# Variants of a minibinder against the repressor ComR

The target was the HTH-type transcriptional repressor ComR, from Alphaproteobacteria.

Target sequence: MRALEAGETARQAIRAMLLASIDIALGAPQSNGCLLILGVMNCQPEIGPLYDLLKGLRKETVERVRARLARGVADGELPQTTDTATLANYYGAIMQAISMQARDGATRQKLEALVQPSLAALQ

Starting binder sequence: SEARNQAILGWAIEDILAFYAIRAGLDVDGLADELADLVDDYDGSDEHFDALVDTVSDFVDDREDHEDADDYAQLRDTLNEALDIMRAAR

Backbone model:
Amino acid sequence: MRALEAGETARQAIRAMLLASIDIALGAPQSNGCLLILGVMNCQPEIGPLYDLLKGLRKETVERVRARLARGVADGELPQTTDTATLANYYGAIMQAISMQARDGATRQKLEALVQPSLAALQ
Amino acid sequence: SEARNQAILGWAIEDILAFYAIRAGLDVDGLADELADLVDDYDGSDEHFDALVDTVSDFVDDREDHEDADDYAQLRDTLNEALDIMRAAR
């Protein structure tokens, strides 16, 4: 996981991950769907395997974030009391929000402004 | 419908590209641009799906000596799995 392995600290790695997520969300194919498409995928059995594939990839990303945060705890950067599972879920949710806002036409500046507030959760 | 499948395909490509860019730090901008162009012309034909598959294959083959070659190959395999699902669901 190179974005999550970037930087000397878990904080730096999360920053790199969020910035990479912004880059991809802004450069993605423009023919992608809206929230209606997500509803259609849930109702179409022939598309179910695609939905499951994408859900699995997102779940793997959250698990890799948790592992990176756990290294930050083991390294003494983050407190031993750090709830790494909850923080990983939080950062997974932030990346989904970045994707949705990019589809809504958000500028790079608006998306990048989310990074510093998101990193505050690592205090 | 064709418009529905076009939108689903675009959405799936975005999610897969995001996953590998985040996971391995892969530079996928060139592939994203090429796939976006192909999705804009989506017609549901076998020829169009073959063009998508060939585009991904060429992109990954150009990186066979890259230090991240294994991750590019996984990206190709995941995109091909999504394309196979969409082809079967036509």

Every structure and every shift in binding described here was computed, not measured.

## Round 1: I22S and A82I

In the starting design, the first template, binder Ile22 on helix 1 rested against target Met17 and Ser21, while Ala82 on helix 4 grazed target Leu50 and Leu53. Changing them to serine and isoleucine was predicted to be damaging, so the template stood.

Ile82 reached both leucines, but Ser22 made only glancing contact, and binder Arg23 lost its backbone hydrogen bond to target Met1. Either lost packing at 22 or crowding at 82 could have been responsible.

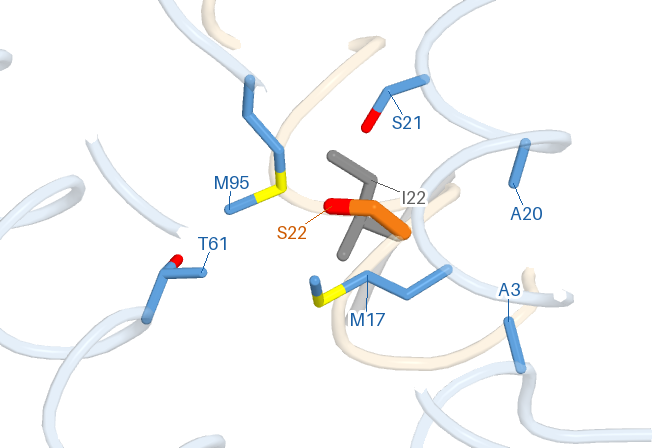
I22S, with the old side chain in gray, the new one in orange, and target residues including Met17 and Ser21 in blue. These views use one predicted model apiece and draw its polar contacts as dashes; the discussion ignores those that don't recur across predictions.

## Round 2: A24I and E67F

Binder Ala24, at the end of helix 1, and Glu67, in a loop, each brushed target Arg2. With isoleucine and phenylalanine there, the design was less likely to bind, by the model, and was dropped.

Ile24 only skimmed target Met1 and Arg2, and Phe67 found no lasting partner. The pair probably added hydrophobic surface without burying it.

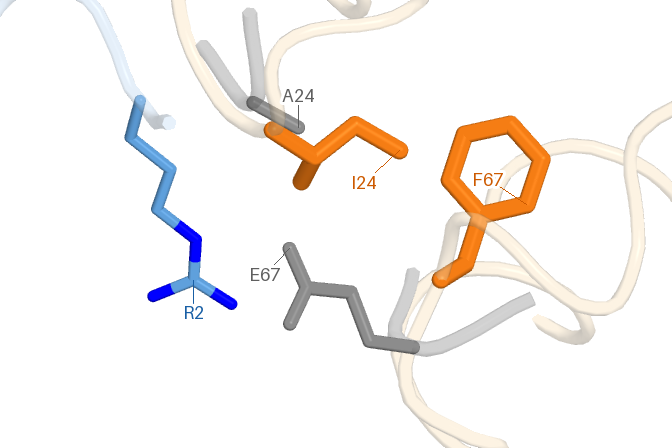
A24I and E67F beside target Arg2.

## Round 3: R4E and A21M

On binder helix 1, Arg4 lay against target Val40 and hydrogen-bonded to Gln44, and binder Ala21 touched target Ile24. Reversing the first residue's charge and lengthening the second was predicted to be tolerated, but neither change was kept.

Glu4 held Val40 without the hydrogen bond, while Met21 added target Ala20. Binder Arg23 lost its backbone bonds to the target's N-terminus, so gains and losses may have cancelled.

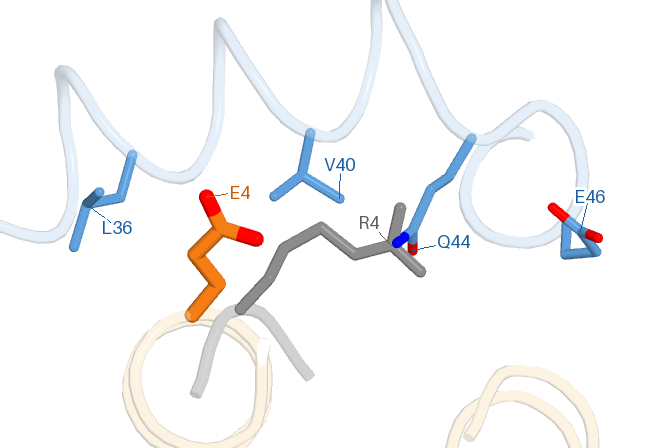
R4E near target Val40 and Gln44.

## Round 4: W11Y and D15Y

Two tyrosines went into helix 1, replacing Trp11, which contacted target Leu38, Met41, Leu54 and Arg103, and Asp15, which formed a salt bridge with target Arg58. By the model, binding was about as likely as before, and the template stayed.

Tyr11 spread toward target Asn32, Gly33 and Ile37, and Tyr15 lay along target Leu54, Leu57 and Arg58. That packing may have offset losing both the salt bridge and binder Glu14's hydrogen bond to target Ser99.

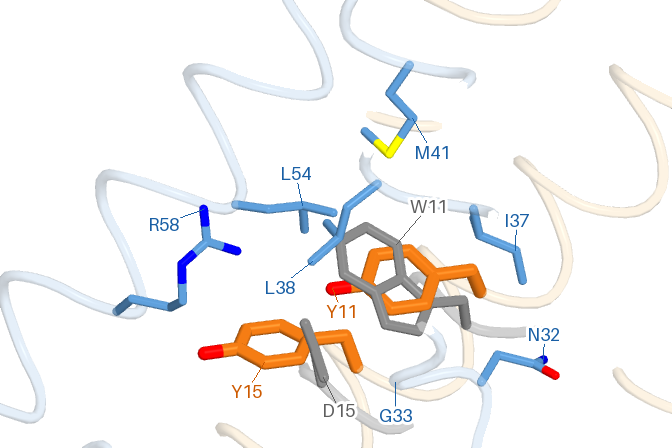
W11Y and D15Y among target Ile37, Leu38, Met41, Leu54 and Arg58.

## Round 5: I85V and A89L

On binder helix 4, Ile85 covered target Pro49 and Leu50, and Ala89 met target Glu46 and Ile47. Shortening one to valine and enlarging the other to leucine came out neutral in the prediction and was not carried forward.

Val85 retained only Leu50, and Leu89 reached the same partners as alanine, suggesting that extra bulk had little to gain at this end of the helix.

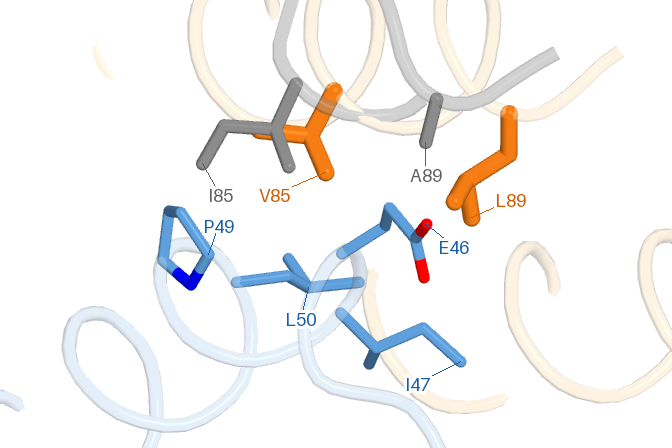
I85V and A89L facing target Glu46, Ile47, Pro49 and Leu50.

## Round 6: W11A and D15E

Binder Trp11, set against target Leu38, Met41, Leu54 and Arg103, was cut back to alanine, and binder Asp15, paired with target Arg58, was lengthened to glutamate. The combination was predicted to be advantageous and became the template.

Ala11 scarcely reached Arg103, but Glu15 kept the salt bridge while also leaning on Leu54 and Arg58. Binder Asp71 gained a salt bridge to target Arg2, although binder Arg23 lost its backbone bonds nearby. Glutamate's extra methylene may have improved the fit, or the indole may have been awkward despite its contacts; the two effects were not separated.

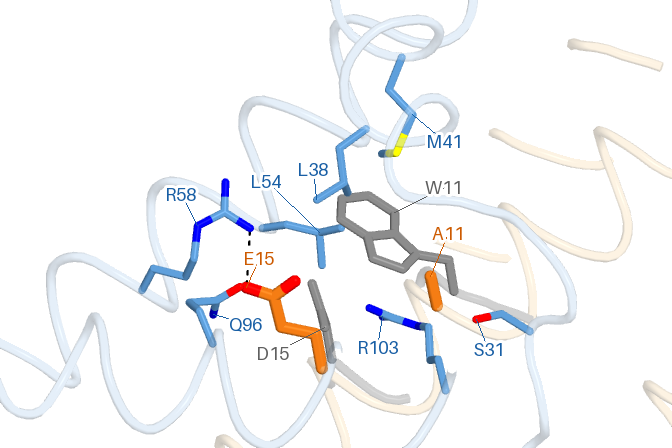
W11A and D15E with target Leu38, Met41, Leu54, Arg58 and Arg103.

## Round 7: I22N and A89N

Asparagine replaced both binder Ile22, which touched target Met17 and Ser21, and binder Ala89, which touched target Glu46. The changes were predicted to be tolerated, leaving the template as it was.

Asn22 hydrogen-bonded to Ser21, and Asn89 to the backbone of Glu46 while also contacting target Ile47. Polar bonds apparently could compensate for some lost hydrophobic contact.

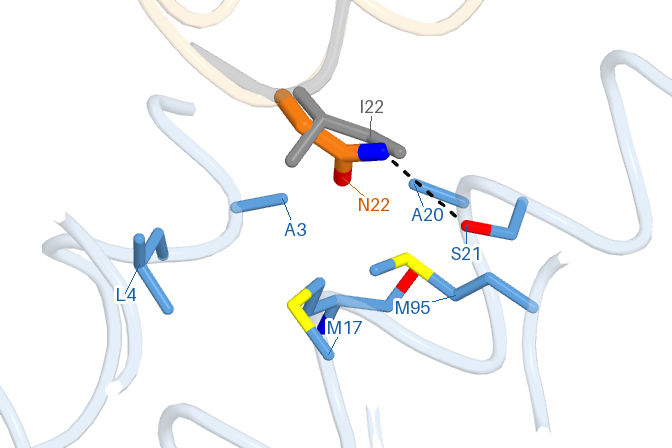
I22N near target Met17, Ala20 and Ser21.

## Round 8: E15F and F19Y

Binder Glu15, which contacted target Leu54 and paired with Arg58, became phenylalanine. Binder Phe19, lying over target Leu57 and Glu60, became tyrosine. The model made this variant less likely to bind, and it was set aside.

Both residues kept their neighbours, and Tyr19 added a hydrogen bond to Glu60. The salt bridge was gone, however, and leaving Arg58 without its counter-charge was a plausible cost.

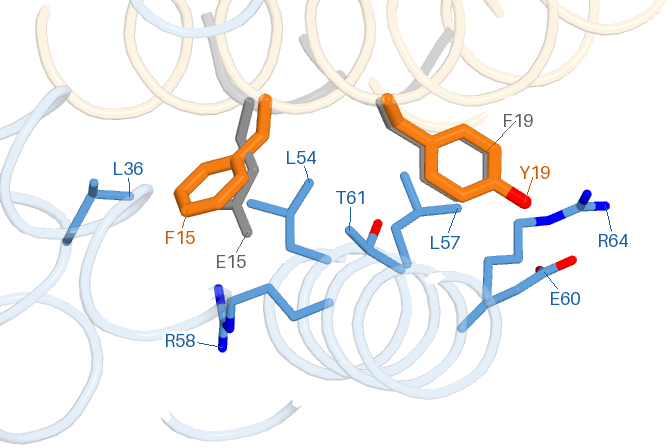
E15F and F19Y along target Leu54, Leu57, Arg58 and Glu60.

## Round 9: E15Q and L17G

Glutamine neutralized binder Glu15, the partner of target Arg58, and glycine replaced binder Leu17, which lightly touched target Ile24. Together they were predicted to be damaging and were not kept.

Gln15 contacted target Leu35 and Leu54 but offered Arg58 only a hydrogen bond, and Gly17 had no stable contact. Binder Glu14 also lost its bond to target Ser99. The missing charge could explain the result, as could glycine's tendency to loosen a helix.

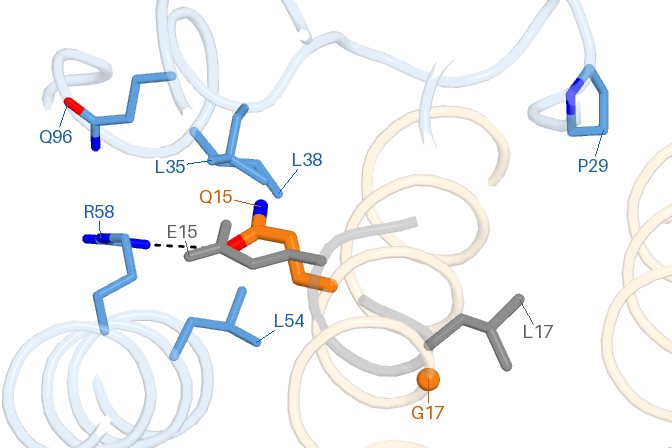
E15Q and L17G with target Pro29, Leu35, Leu54 and Arg58.

## Round 10: D40I and A82R

Binder Asp40 on helix 2, just within reach of target Gln30, became isoleucine, and binder Ala82, close to target Leu50 and Leu53, became arginine. This was predicted to be severely damaging, and the template was retained.

The binder could not be placed reliably, so there were no new contacts to interpret. A long, charged side chain facing two leucines was a reasonable suspect, though D40I could have contributed.

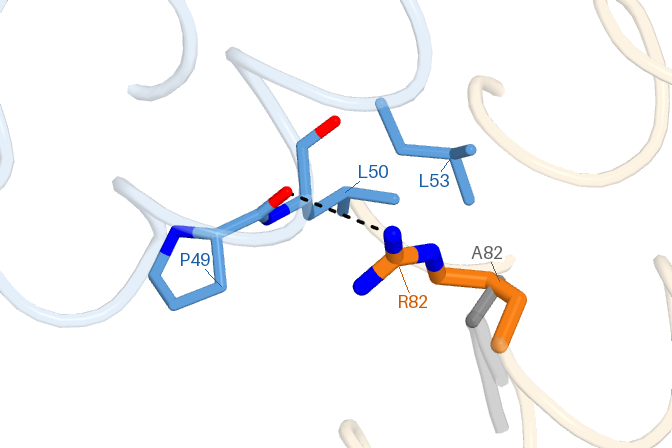
A82R with target Pro49, Leu50 and Leu53.

## Round 11: A12T and L17W

On helix 1, threonine replaced Ala12, which sat against target Leu50, and tryptophan replaced Leu17, at the fringe of target Ile24. Binding became less likely, by the model, and both changes were discarded.

Trp17 reached target Ala28 and Pro29, but Thr12 only grazed target Leu50 and Leu54, and binder Thr78 parted from target Leu53. A polar, branched residue may have fitted poorly beside the leucines, or the tryptophan may have shifted the binder.

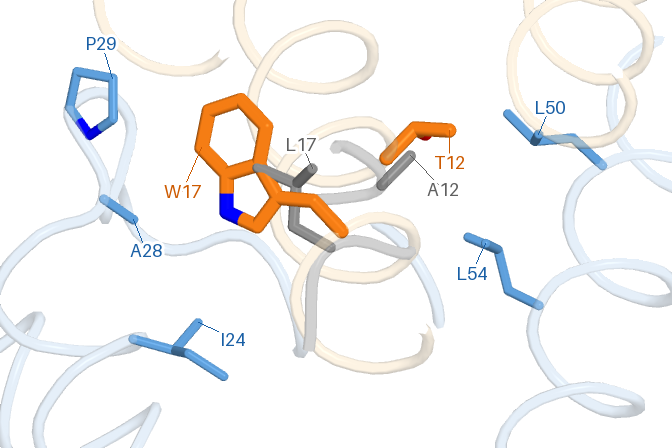
A12T and L17W near target Ala28, Pro29, Leu50 and Leu54.

## Round 12: R4E and M86E

Glutamates replaced binder Arg4, by now in marginal contact with target Gln44, and binder Met86, which nestled against target Ile47 and Leu50. The pair was predicted to be damaging and was not adopted.

Glu4 hydrogen-bonded to Gln44, while Glu86 kept Leu50 but lost Ile47. Since R4E had been tolerated in another pairing, the likelier cause was the charge brought to a hydrophobic patch at 86.

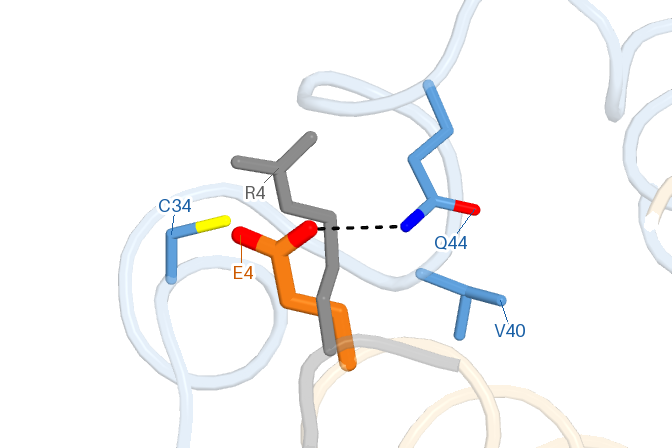
R4E beside target Cys34, Val40 and Gln44.

## Round 13: E14Y and E15D

Binder Glu14 touched target Ala28, hydrogen-bonded to Ser99 and formed a salt bridge with Arg103. It became tyrosine, while binder Glu15, against target Leu54 and Arg58, reverted to aspartate. By the model, the result was less likely to bind, so the template held.

Tyr14 lay across target Ile24, Ala25, Ala28 and Ser99 without either polar interaction. Asp15 kept its salt bridge but lost the packing. Either loss may have outweighed the ring's new contacts.

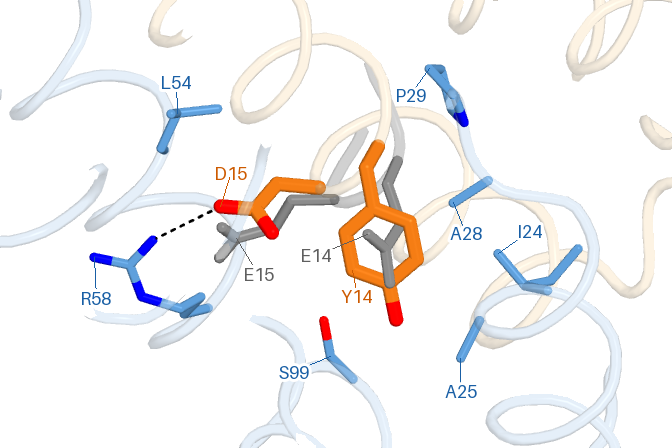
E14Y and E15D with target Ile24, Ala28, Arg58 and Ser99.

## Round 14: F19H and R23L

Binder Phe19 covered target Leu57 and Glu60. A helical turn later, binder Arg23 paired with target Glu60 but also pressed against the like-charged target Arg64. Substituting histidine and leucine was predicted to be strongly advantageous, and this became the template.

His19 kept the ring's contacts and hydrogen-bonded to target Glu60 and Thr61. Leu23 settled against Thr61 and Arg64, with a backbone hydrogen bond to the latter, and binder Ile16 and Ile22 gained packing. Relief of charge repulsion and the new hydrogen bonds probably helped, in unknown proportions.

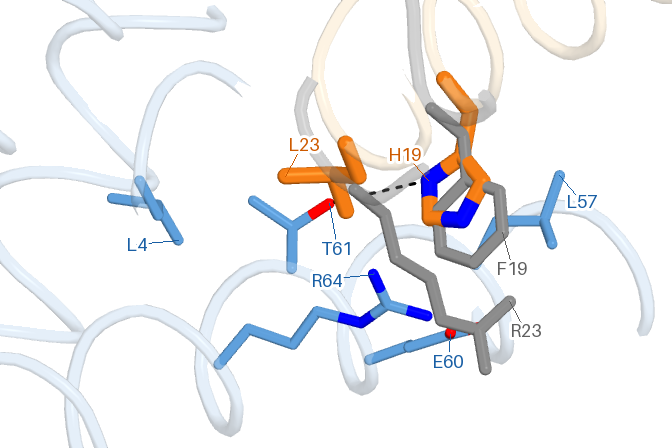
F19H and R23L facing target Leu57, Glu60, Thr61 and Arg64.

## Round 15: H19Y and L23F

Tyrosine replaced binder His19, which bonded to target Glu60 and Thr61, and phenylalanine replaced binder Leu23, which adjoined target Thr61 and Arg64. The larger residues were predicted to be tolerated but were not retained.

Tyr19 hydrogen-bonded to Glu60 and Arg64. Phe23 extended to target Leu4, Met17 and Met95 but lost the backbone bond, apparently an even trade.

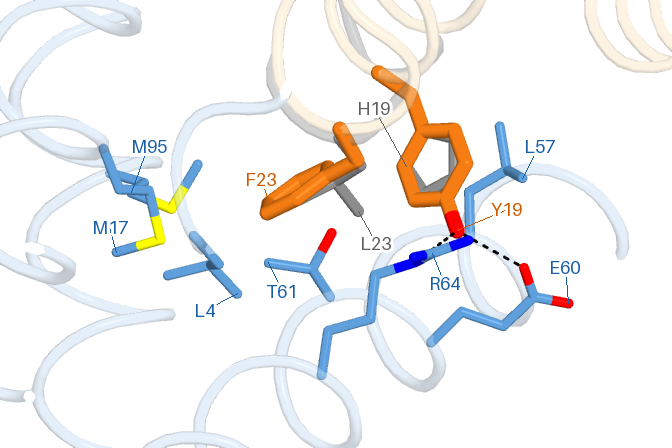
H19Y and L23F among target Leu4, Met17, Glu60, Arg64 and Met95.

## Round 16: R4E and L23M

Binder Arg4, hardly touching target Gln44, became glutamate, and binder Leu23, beside target Thr61 and Arg64, became methionine. The model found binding neither more nor less likely, and the template was unchanged.

Glu4 had no persistent partner. Met23 preserved leucine's interactions and added target Leu4 and Met17, perhaps balancing binder His19's lost bond to target Glu60.

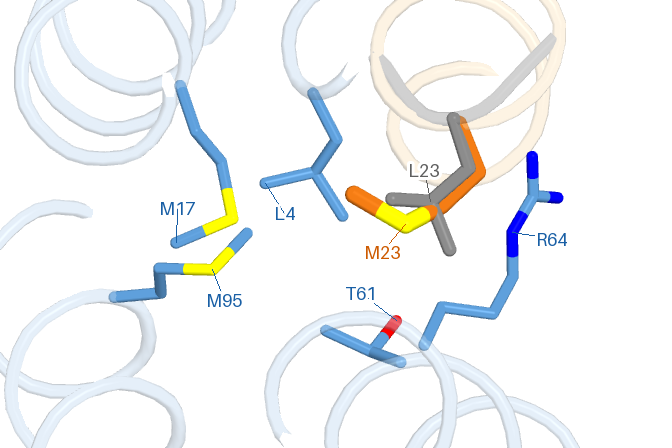
L23M with target Leu4, Met17, Thr61 and Arg64.

## Round 17: R4E and A24Y

The same change at binder Arg4, near target Gln44, was paired with tyrosine in place of binder Ala24, which brushed target Arg2. These were predicted to be tolerated, without displacing the template.

Glu4 again made no steady contact. Tyr24 lay against target Glu60 and Arg64 and hydrogen-bonded to both, but binder Leu23 lost its backbone bond to Arg64, so the new bonds may merely have substituted for it.

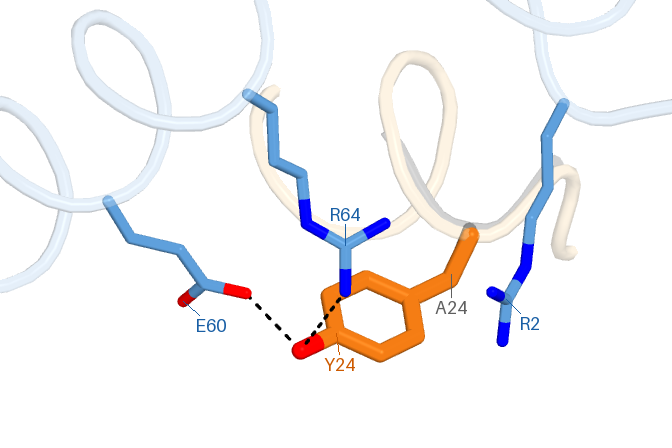
A24Y near target Arg2, Glu60 and Arg64.

## Round 18: I8L and L23Y

Leucine replaced binder Ile8, which skimmed target Leu50, and tyrosine replaced binder Leu23, next to target Thr61 and Arg64. The variant was far less likely to bind, by the model, and was rejected.

Leu8 met target Ile47 as binder Met86 lost it, and binder His19 lost its bond to target Glu60. Tyr23 made the same contacts as the tolerated methionine. The contacts did not explain so large a drop, although burying an unpaired hydroxyl was one possibility.

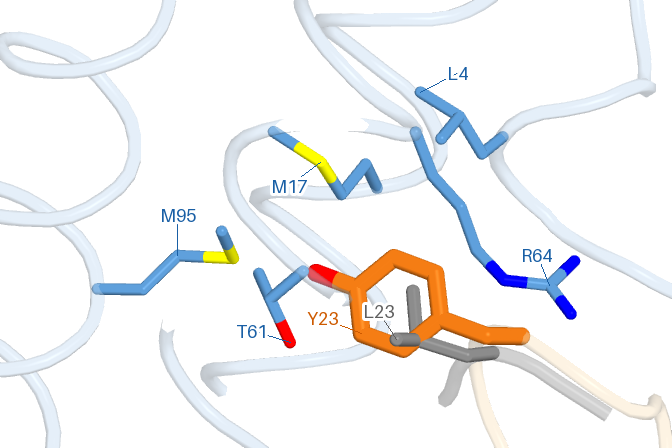
L23Y among target Leu4, Met17, Thr61, Arg64 and Met95.

## The final template: W11A, D15E, F19H and R23L

The best design overall came from round 14 and included the changes from round 6. Its interface was modelled with confidence, and it was predicted to be far more likely to bind than the start.

Final binder sequence: SEARNQAILGAAIEEILAHYAILAGLDVDGLADELADLVDDYDGSDEHFDALVDTVSDFVDDREDHEDADDYAQLRDTLNEALDIMRAAR

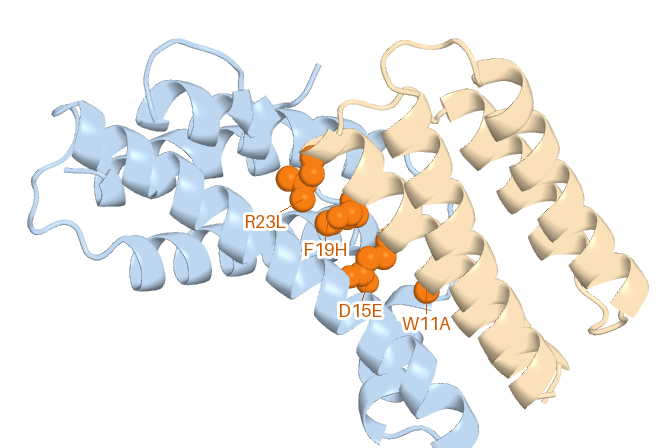
The whole final complex, with the target in pale blue, the binder in pale orange and side chains that differ from the start as orange spheres.

## What the predictions favored

Binder helix 1 carried much of the interface. The predictions favored glutamates at 14 and 15, paired with target Arg103 and Arg58, and the best design needed only alanine at 11. They also favored a hydrogen-bonding ring at 19, facing target Glu60, together with a nonpolar residue at 23, beside target Arg64. Histidine and leucine served there, and variants with methionine at 23, or tyrosine at 19 with phenylalanine at 23, did about as well.

Binder Ala12 and Ile16, with Thr78, Ile85 and Met86 from helix 4, covered the target's hydrophobic strip from Ile47 to Leu57, which suited largely nonpolar side chains. Binder Ile22 supplied packing around target Ser21 and Ile24, though asparagine was tolerated on an earlier template. Binder positions 4 and 89 appeared permissive.

Because changes came in pairs, the cautions remain inferences. The predictions argued against positive charge or tyrosine at binder position 23, bulk at 82, charge at 86, glycine within helix 1, and giving up either glutamate's salt bridge. Larger side chains often touched more of the target without improving predicted binding.